The target is an archaeal DUF4430 domain-containing protein.

Target sequence: MENEMLFGRPNSRTRINIDIFINFGNDEIFHKKIQAKPGISALDALAEVAQIDYLPDDSATAHHGAMVTGINGFKVDLHHFWMYYAFMNDQPGWSLPMCTPDSFAITGDCRLGWRYHTKADEADTLRYGPLYSSSCINKIRRCGRQF

Starting minibinder sequence: MSEEEAWRRARELYERAEREVEEAARRYSDPRELERELRRILRRYSDRLKSMEKGGYYAFPLRYLIDAILLERGAIRPGRR

Here is the predicted structure of the unmutated complex.
Amino acid sequence: MENEMLFGRPNSRTRINIDIFINFGNDEIFHKKIQAKPGISALDALAEVAQIDYLPDDSATAHHGAMVTGINGFKVDLHHFWMYYAFMNDQPGWSLPMCTPDSFAITGDCRLGWRYHTKADEADTLRYGPLYSSSCINKIRRCGRQF
Amino acid sequence: MSEEEAWRRARELYERAEREVEEAARRYSDPRELERELRRILRRYSDRLKSMEKGGYYAFPLRYLIDAILLERGAIRPGRR
Repeated sequence: MENEMLFGRPNSRTRINIDIFINFGNDEIFHKKIQAKPGISALDALAEVAQIDYLPDDSATAHHGAMVTGINGFKVDLHHFWMYYAFMNDQPGWSLPMCTPDSFAITGDCRLGWRYHTKADEADTLRYGPLYSSSCINKIRRCGRQF
Repeated sequence: MSEEEAWRRARELYERAEREVEEAARRYSDPRELERELRRILRRYSDRLKSMEKGGYYAFPLRYLIDAILLERGAIRPGRR
């Protein structure tokens, strides 16, 4: 049966393309495309392109799922945190995954956007996506009083 | 409910949690006691936030705030990759 020969072929011939964007918050955006096997987590995908500080999933500390606490030296502090967003090819726009990045399995081509947030830009990020420029949005708001 | 109202309600609940976290950080100097109290606050608010329209967005910032305090106080330690 030909299925046995085809079954023996390595799954590595099936690859997905992931565009990874990292927005450090001051109009500084990093971008790299990787190829990976389907099922790579958002955390593992990020680790292929950046140095990550993180808190692991650790039942002893009651932290459920991994948390990214730093990317390339931009560390979580009392005013800044990291969030990630997905743009799947079959959806119109960015979405916020409702799981930690170690639990988000990527099964098809997509974009991942990581943003170094402040509290002030949380709502705008969900409205405009993780890659927007805060300075451009603030300019629009100041000029929008005439509309 | 309007989108603006959904965001406002989620932010208000988060800000309440944030005030409790900040009060706990002032009250408890011992890292173990602080970690226990911040875990209690996280549990109390996390499910409420996740159940709200737009509230899920704030559940992760609340966890991040708590973890930032615990890292600063030496109660937990990060890994690196």

Every structure and every outcome described here comes from computational prediction, and none has been measured.

The E18L variant, modelled in complex with the target, is seemingly a weaker binder than the baseline, the best design so far, which here is the starting sequence. E18, in the binder's first helix, forms a salt bridge with target K119. Leucine cannot pair with that charge, which may explain why the variant finds no reliable pose.

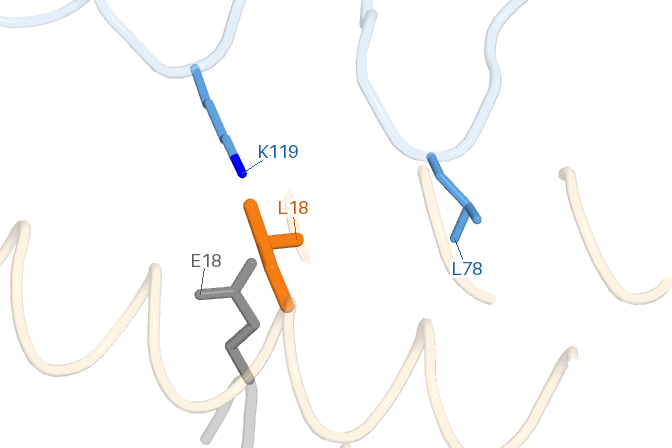
E18L beside target L78 and K119, with the old side chain in gray, the new one in orange and the target's residues in blue. Each close-up shows one of several predicted models, with close polar atoms joined by dashes; the text follows the consensus of the predictions, so the two can differ.

For the binder carrying R81F, the predicted association is disfavored relative to the baseline. R81, in the binder's short C-terminal strand, makes a salt bridge with target D44, a backbone hydrogen bond with I52 and a packing contact with Y54. With phenylalanine, the placement of the binder becomes uncertain. A ring could still pack and its backbone could still pair, so the missing charge is the likeliest cause.

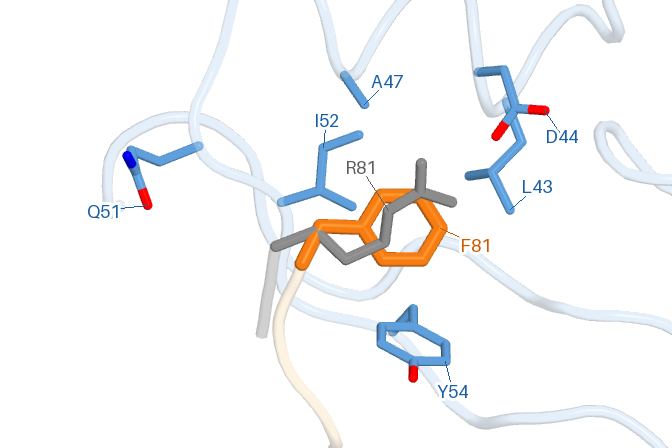
R81F with target D44, I52 and Y54.

The interaction made by the Y64F variant is predicted to keep about the strength of the baseline. Y64, in the binder's third helix, lies against target M67, F81, W82 and M83 and hydrogen-bonds to the W82 backbone. Phenylalanine gives up that bond and the M83 contact but holds the rest. The hydroxyl appears dispensable, and the baseline stays unchanged.

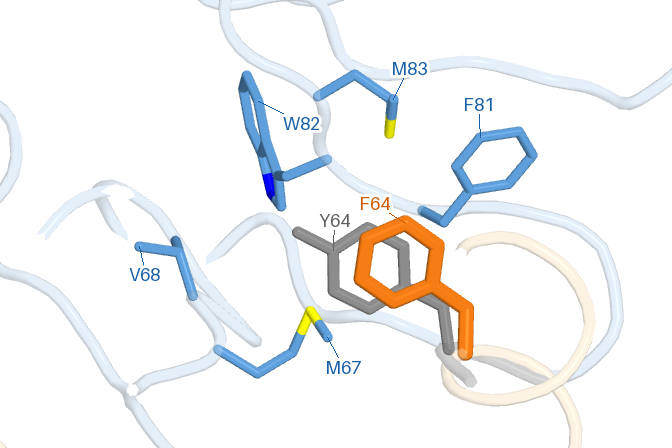
Y64F among target M67, F81, W82 and M83.

Modelled with the target, the R63P variant looks like a weaker binder. R63 reaches from the third helix to pack against target H63 and M67 and to hydrogen-bond with the backbone of H64 and G65. The proline variant yields no trustworthy complex. Proline cannot make those bonds and also tends to distort a helix, so either effect could be responsible.

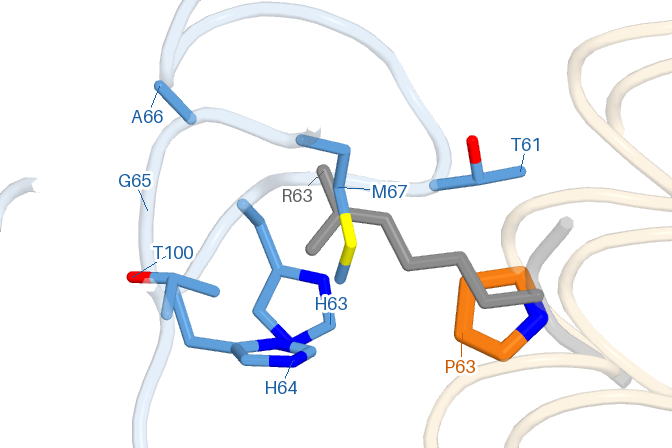
R63P near target H63, H64, G65 and M67.

With P78F, the computed association is less favorable than the baseline's. P78 sits in the loop leading into the binder's strand and only grazes target Y54, L55 and T69. Phenylalanine offers more surface but leaves the binding mode unresolved. Proline's rigidity may matter more here than its contacts, perhaps by positioning the strand that follows.

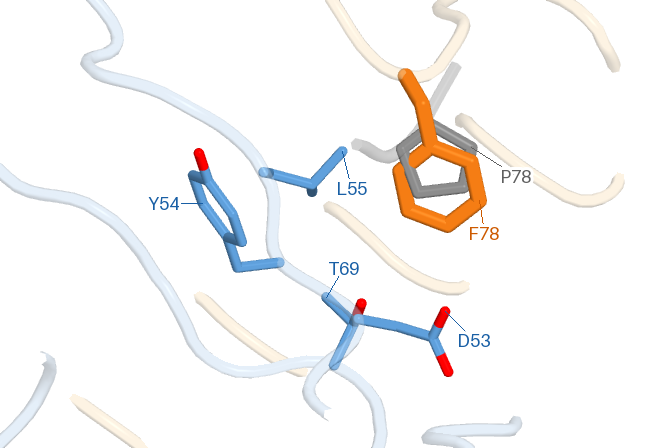
P78F next to target D53, Y54, L55 and T69.

The F60M variant is expected to interact about as strongly as the baseline and is not kept. F60, in the third helix, rests on target M83, M98 and C99, whereas methionine settles against M67. Elsewhere, binder P61 picks up target M83 and binder Y57 loses target L126. A flexible, fairly large hydrophobic side chain apparently trades one set of contacts for another of similar worth.

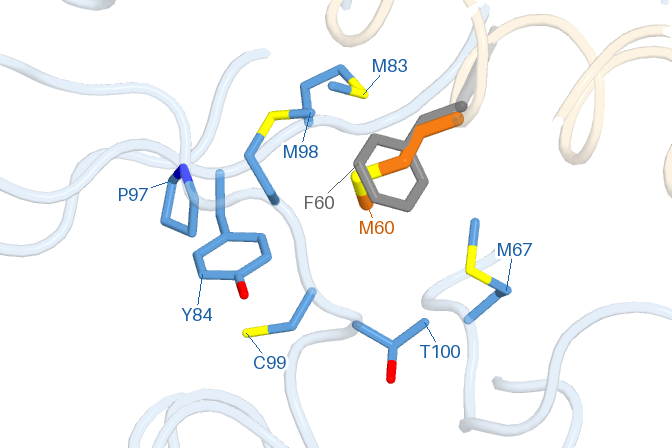
F60M with target M67, M83, M98 and C99.

The A68W variant comes out of the modelling as a weaker binder. A68, in the third helix, lies against D77 and L78 in a target loop. With tryptophan, no dependable pose emerges. Alanine is already in contact using only a methyl group, which suggests that there is too little room for an indole ring.

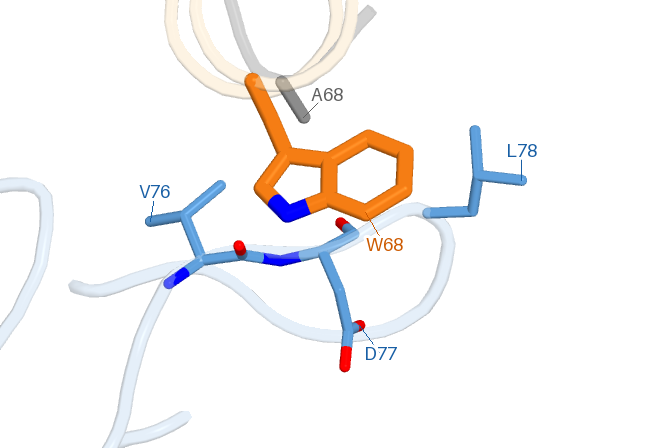
A68W facing target V76, D77 and L78.

For Y58E, the predicted association is disfavored relative to the baseline. Y58, also in the third helix, packs against target E122. The glutamate variant cannot be placed on the target with any certainty. The mutation removes a ring and would put one acidic group beside another, so both lost packing and repulsion are plausible.

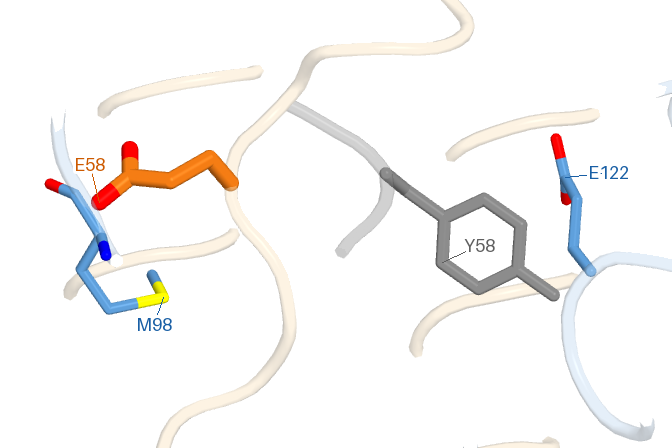
The Y58E variant laid onto the earlier design's pose, with target M98 and E122.

The interaction made by the P61K variant gains greatly in predicted strength, and this becomes the baseline. P61, in the third helix, packs against target F81. Lysine keeps that contact and adds a salt bridge to target E122. Binder Y57 now hydrogen-bonds to E122 and reaches M83, and binder F60 reaches target T100, while binder I69 loosens from target L78. Lysine seems to suit the site because its long chain can lie on a ring while its tip meets an acid. Removing a proline may also steady the helix.

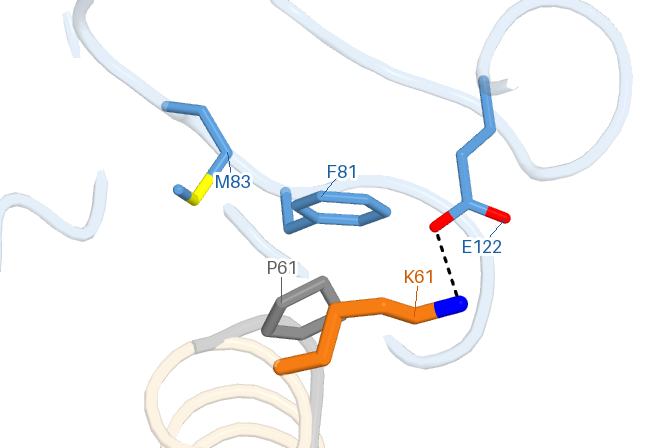
P61K with target F81, M83 and E122.

The R80E variant, modelled in complex with the target, is seemingly a much weaker binder. R80, in the binder's strand, packs against target Q51 and forms a salt bridge with D53, although it also lies near the positive K75. Glutamate loses both favorable contacts and sets its negative charge close to D53. That acid, more than K75, appears to decide which charge belongs here.

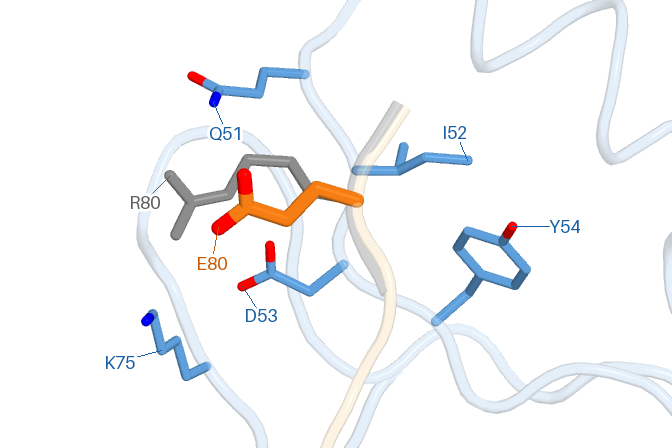
R80E near target Q51, D53 and K75.

For the binder carrying I69L, the computed association is on par with the baseline, which stays as it is. I69, in the third helix, now only brushes target L78, and leucine packs against it more fully. Recovering this hydrophobic contact brings no clear benefit, so it probably contributes little.

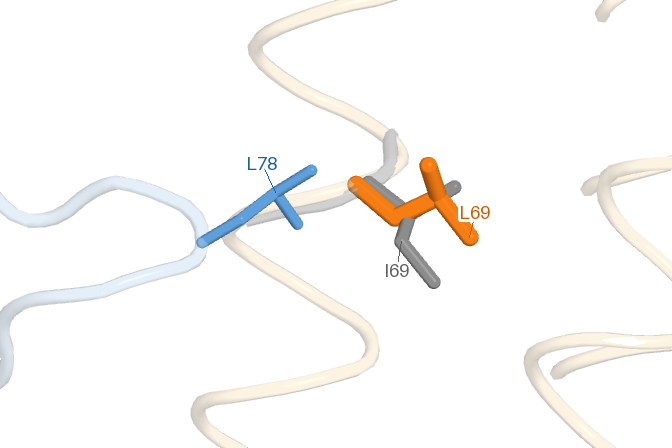
I69L beside target L78.

The F60A variant is predicted to lose a great deal of strength against the baseline. With K61 in place, binder F60 spans target M67, M83, M98, C99 and T100. Alanine makes no lasting contact with the target. Since methionine was tolerated earlier, the likely problem is the loss of hydrophobic bulk, which leaves this sulfur-rich patch unfilled.

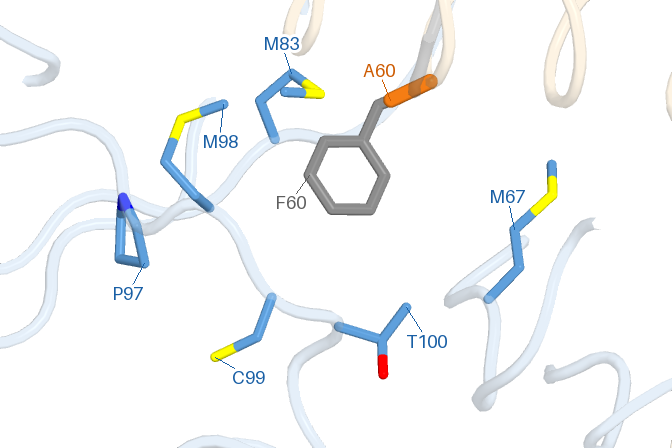
F60A with target M67, M83, M98, C99 and T100.

Modelled with the target, the K50F variant appears to be a stronger binder, and it becomes the baseline alongside the retained P61K. K50, in the binder's second helix, has no persistent contact with the target, but phenylalanine packs against target H63 and M98. Other residues in that helix also engage, with binder R39, R43 and S46 meeting target D58, A60 and T61, respectively. The ring may act as an anchor that draws the second helix against this target loop.

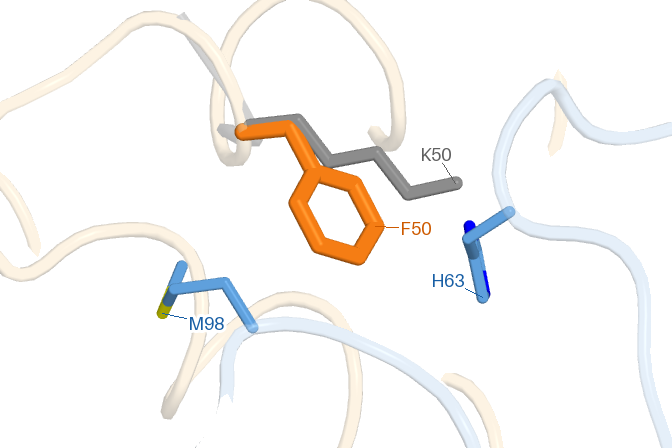
K50F next to target H63 and M98.

With F60S, the predicted association is strongly disfavored. Of the patch that binder F60 covers, serine reaches only target M83. Binder R39 and R43 also let go of target D58 and A60. As with alanine, a small side chain seems unable to fill the site, and the effect here extends to the second helix.

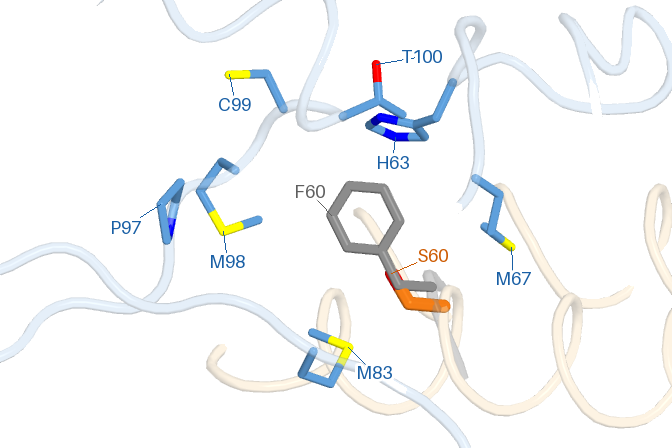
F60S among target M67, M83, M98, C99 and T100.

The interaction made by the A68V variant is computed to be far weaker than the baseline's. Valine keeps alanine's contacts with target D77 and L78 and adds V76, yet binder R39, R43 and S46 all lose their contacts with the target. Even a modest increase in size may push the binder out of position, and valine's branched side chain also suits a helix less well. An extra local contact can therefore accompany a poorer overall fit.

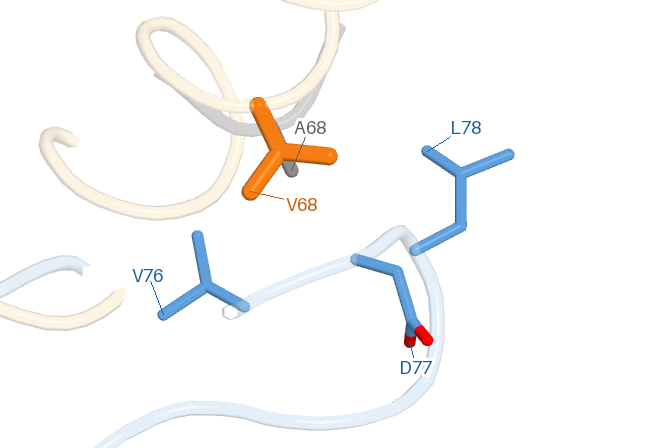
A68V facing target V76, D77 and L78.

The Y64N variant is, in the model, no different as a binder, and is not kept. In this baseline, binder Y64 touches target M67, V68, V76, F81, W82 and M83 and hydrogen-bonds to the backbone of V68 and W82. Asparagine retains only the F81 contact. The contacts do not explain why so large a loss is tolerated. Together with Y64F, the result suggests that this position matters less than it appears to.

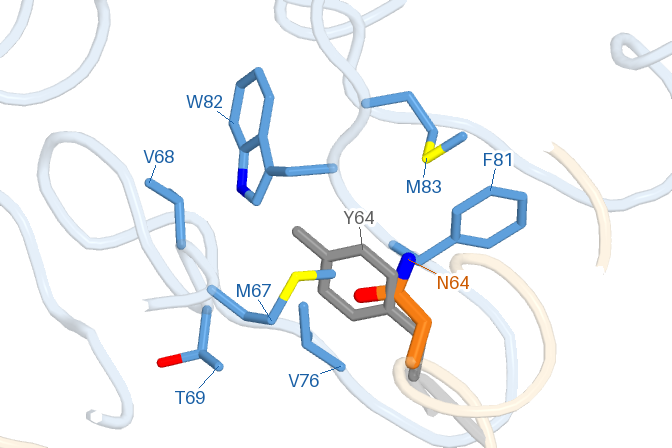
Y64N with target M67, V68, V76, F81, W82 and M83.

For the binder carrying A68D, the predicted association is heavily disfavored. Where alanine fits against target D77 and L78, aspartate leaves the complex without a convincing pose. Repulsion from D77 may contribute, but uncharged valine and tryptophan also fare poorly. Lack of space is the explanation that fits all three.

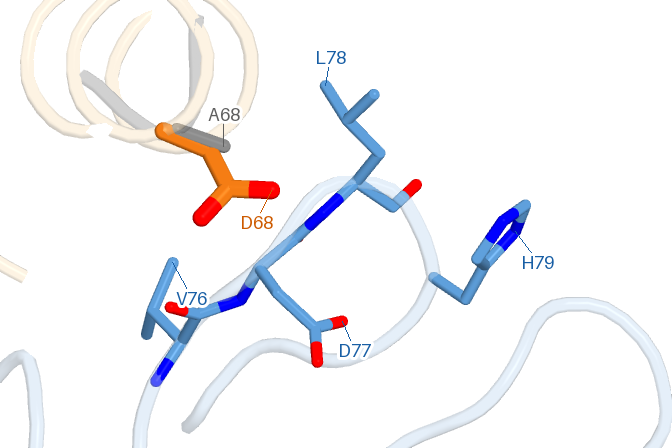
The A68D variant laid onto the earlier design's pose, with target V76, D77, L78 and H79.

The P78Y variant is expected to lose strength against the baseline. Binder P78 only skims target D53, Y54, L55 and T69, while tyrosine packs against D53, L55 and K75 and hydrogen-bonds to K75. These added contacts do not account for the decline. As with P78F, the cost may lie in giving up proline's control over the shape of the loop.

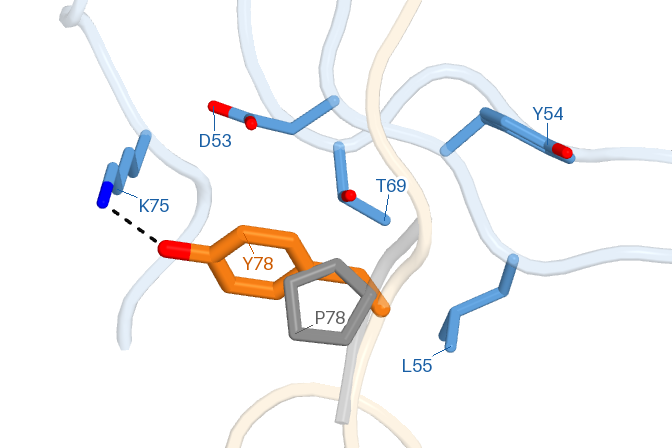
P78Y near target D53, Y54, L55, T69 and K75.

The F60W variant, modelled in complex with the target, is seemingly a stronger binder and becomes the baseline. Tryptophan keeps phenylalanine's contacts with target M67, M83, M98, C99 and T100, extends to L96 and hydrogen-bonds to the backbone of P97. Its larger ring probably fills the patch more completely, and the indole nitrogen offers a hydrogen-bond donor that phenylalanine lacks.

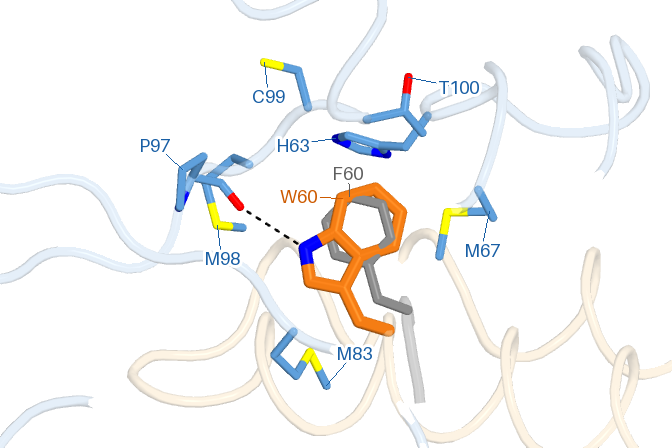
F60W with target M67, M83, P97, M98, C99 and T100.

The best design overall carries P61K, K50F and F60W. It is predicted to bind far better than the starting design, with a confidently modelled interface.

Final sequence: MSEEEAWRRARELYERAEREVEEAARRYSDPRELERELRRILRRYSDRLFSMEKGGYYAWKLRYLIDAILLERGAIRPGRR

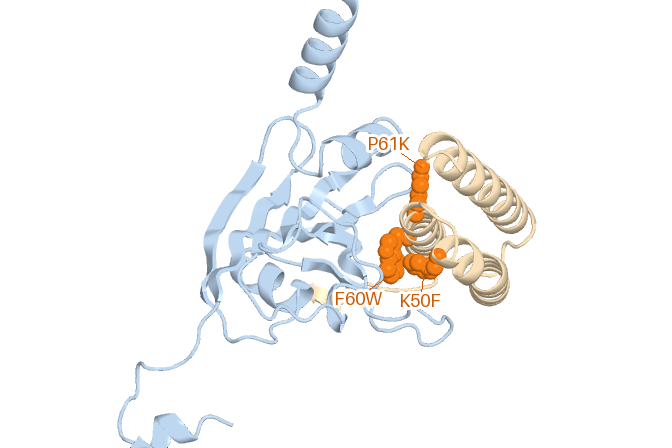
The whole final complex, with the target in pale blue, the binder in pale orange and the side chains that differ from the start as orange spheres.

The predictions favor a binder whose third helix places a large hydrophobic side chain at position 60, on the target patch around M67, M83 and M98. Tryptophan does best, phenylalanine and methionine are serviceable, and alanine and serine are costly. They also favor lysine at binder position 61, lying on target F81 and pairing with E122, and an aromatic ring at position 50 to bring the second helix against target H63 and M98.

At the binder's C-terminus, the models favor a short strand paired with target I52 and Y54, with arginines at positions 80 and 81 to meet target D53 and D44. They also support keeping binder R63, Y58, P78 and E18, although the salt bridge from E18 is not evident in the final complex. Binder positions 64 and 69 tolerate the mutations tried.

The predictions argue against acidic side chains facing target D53 or E122, proline within the third helix, aromatic replacements for binder P78, and anything larger than alanine at binder position 68, where the fit against target D77 and L78 appears tight.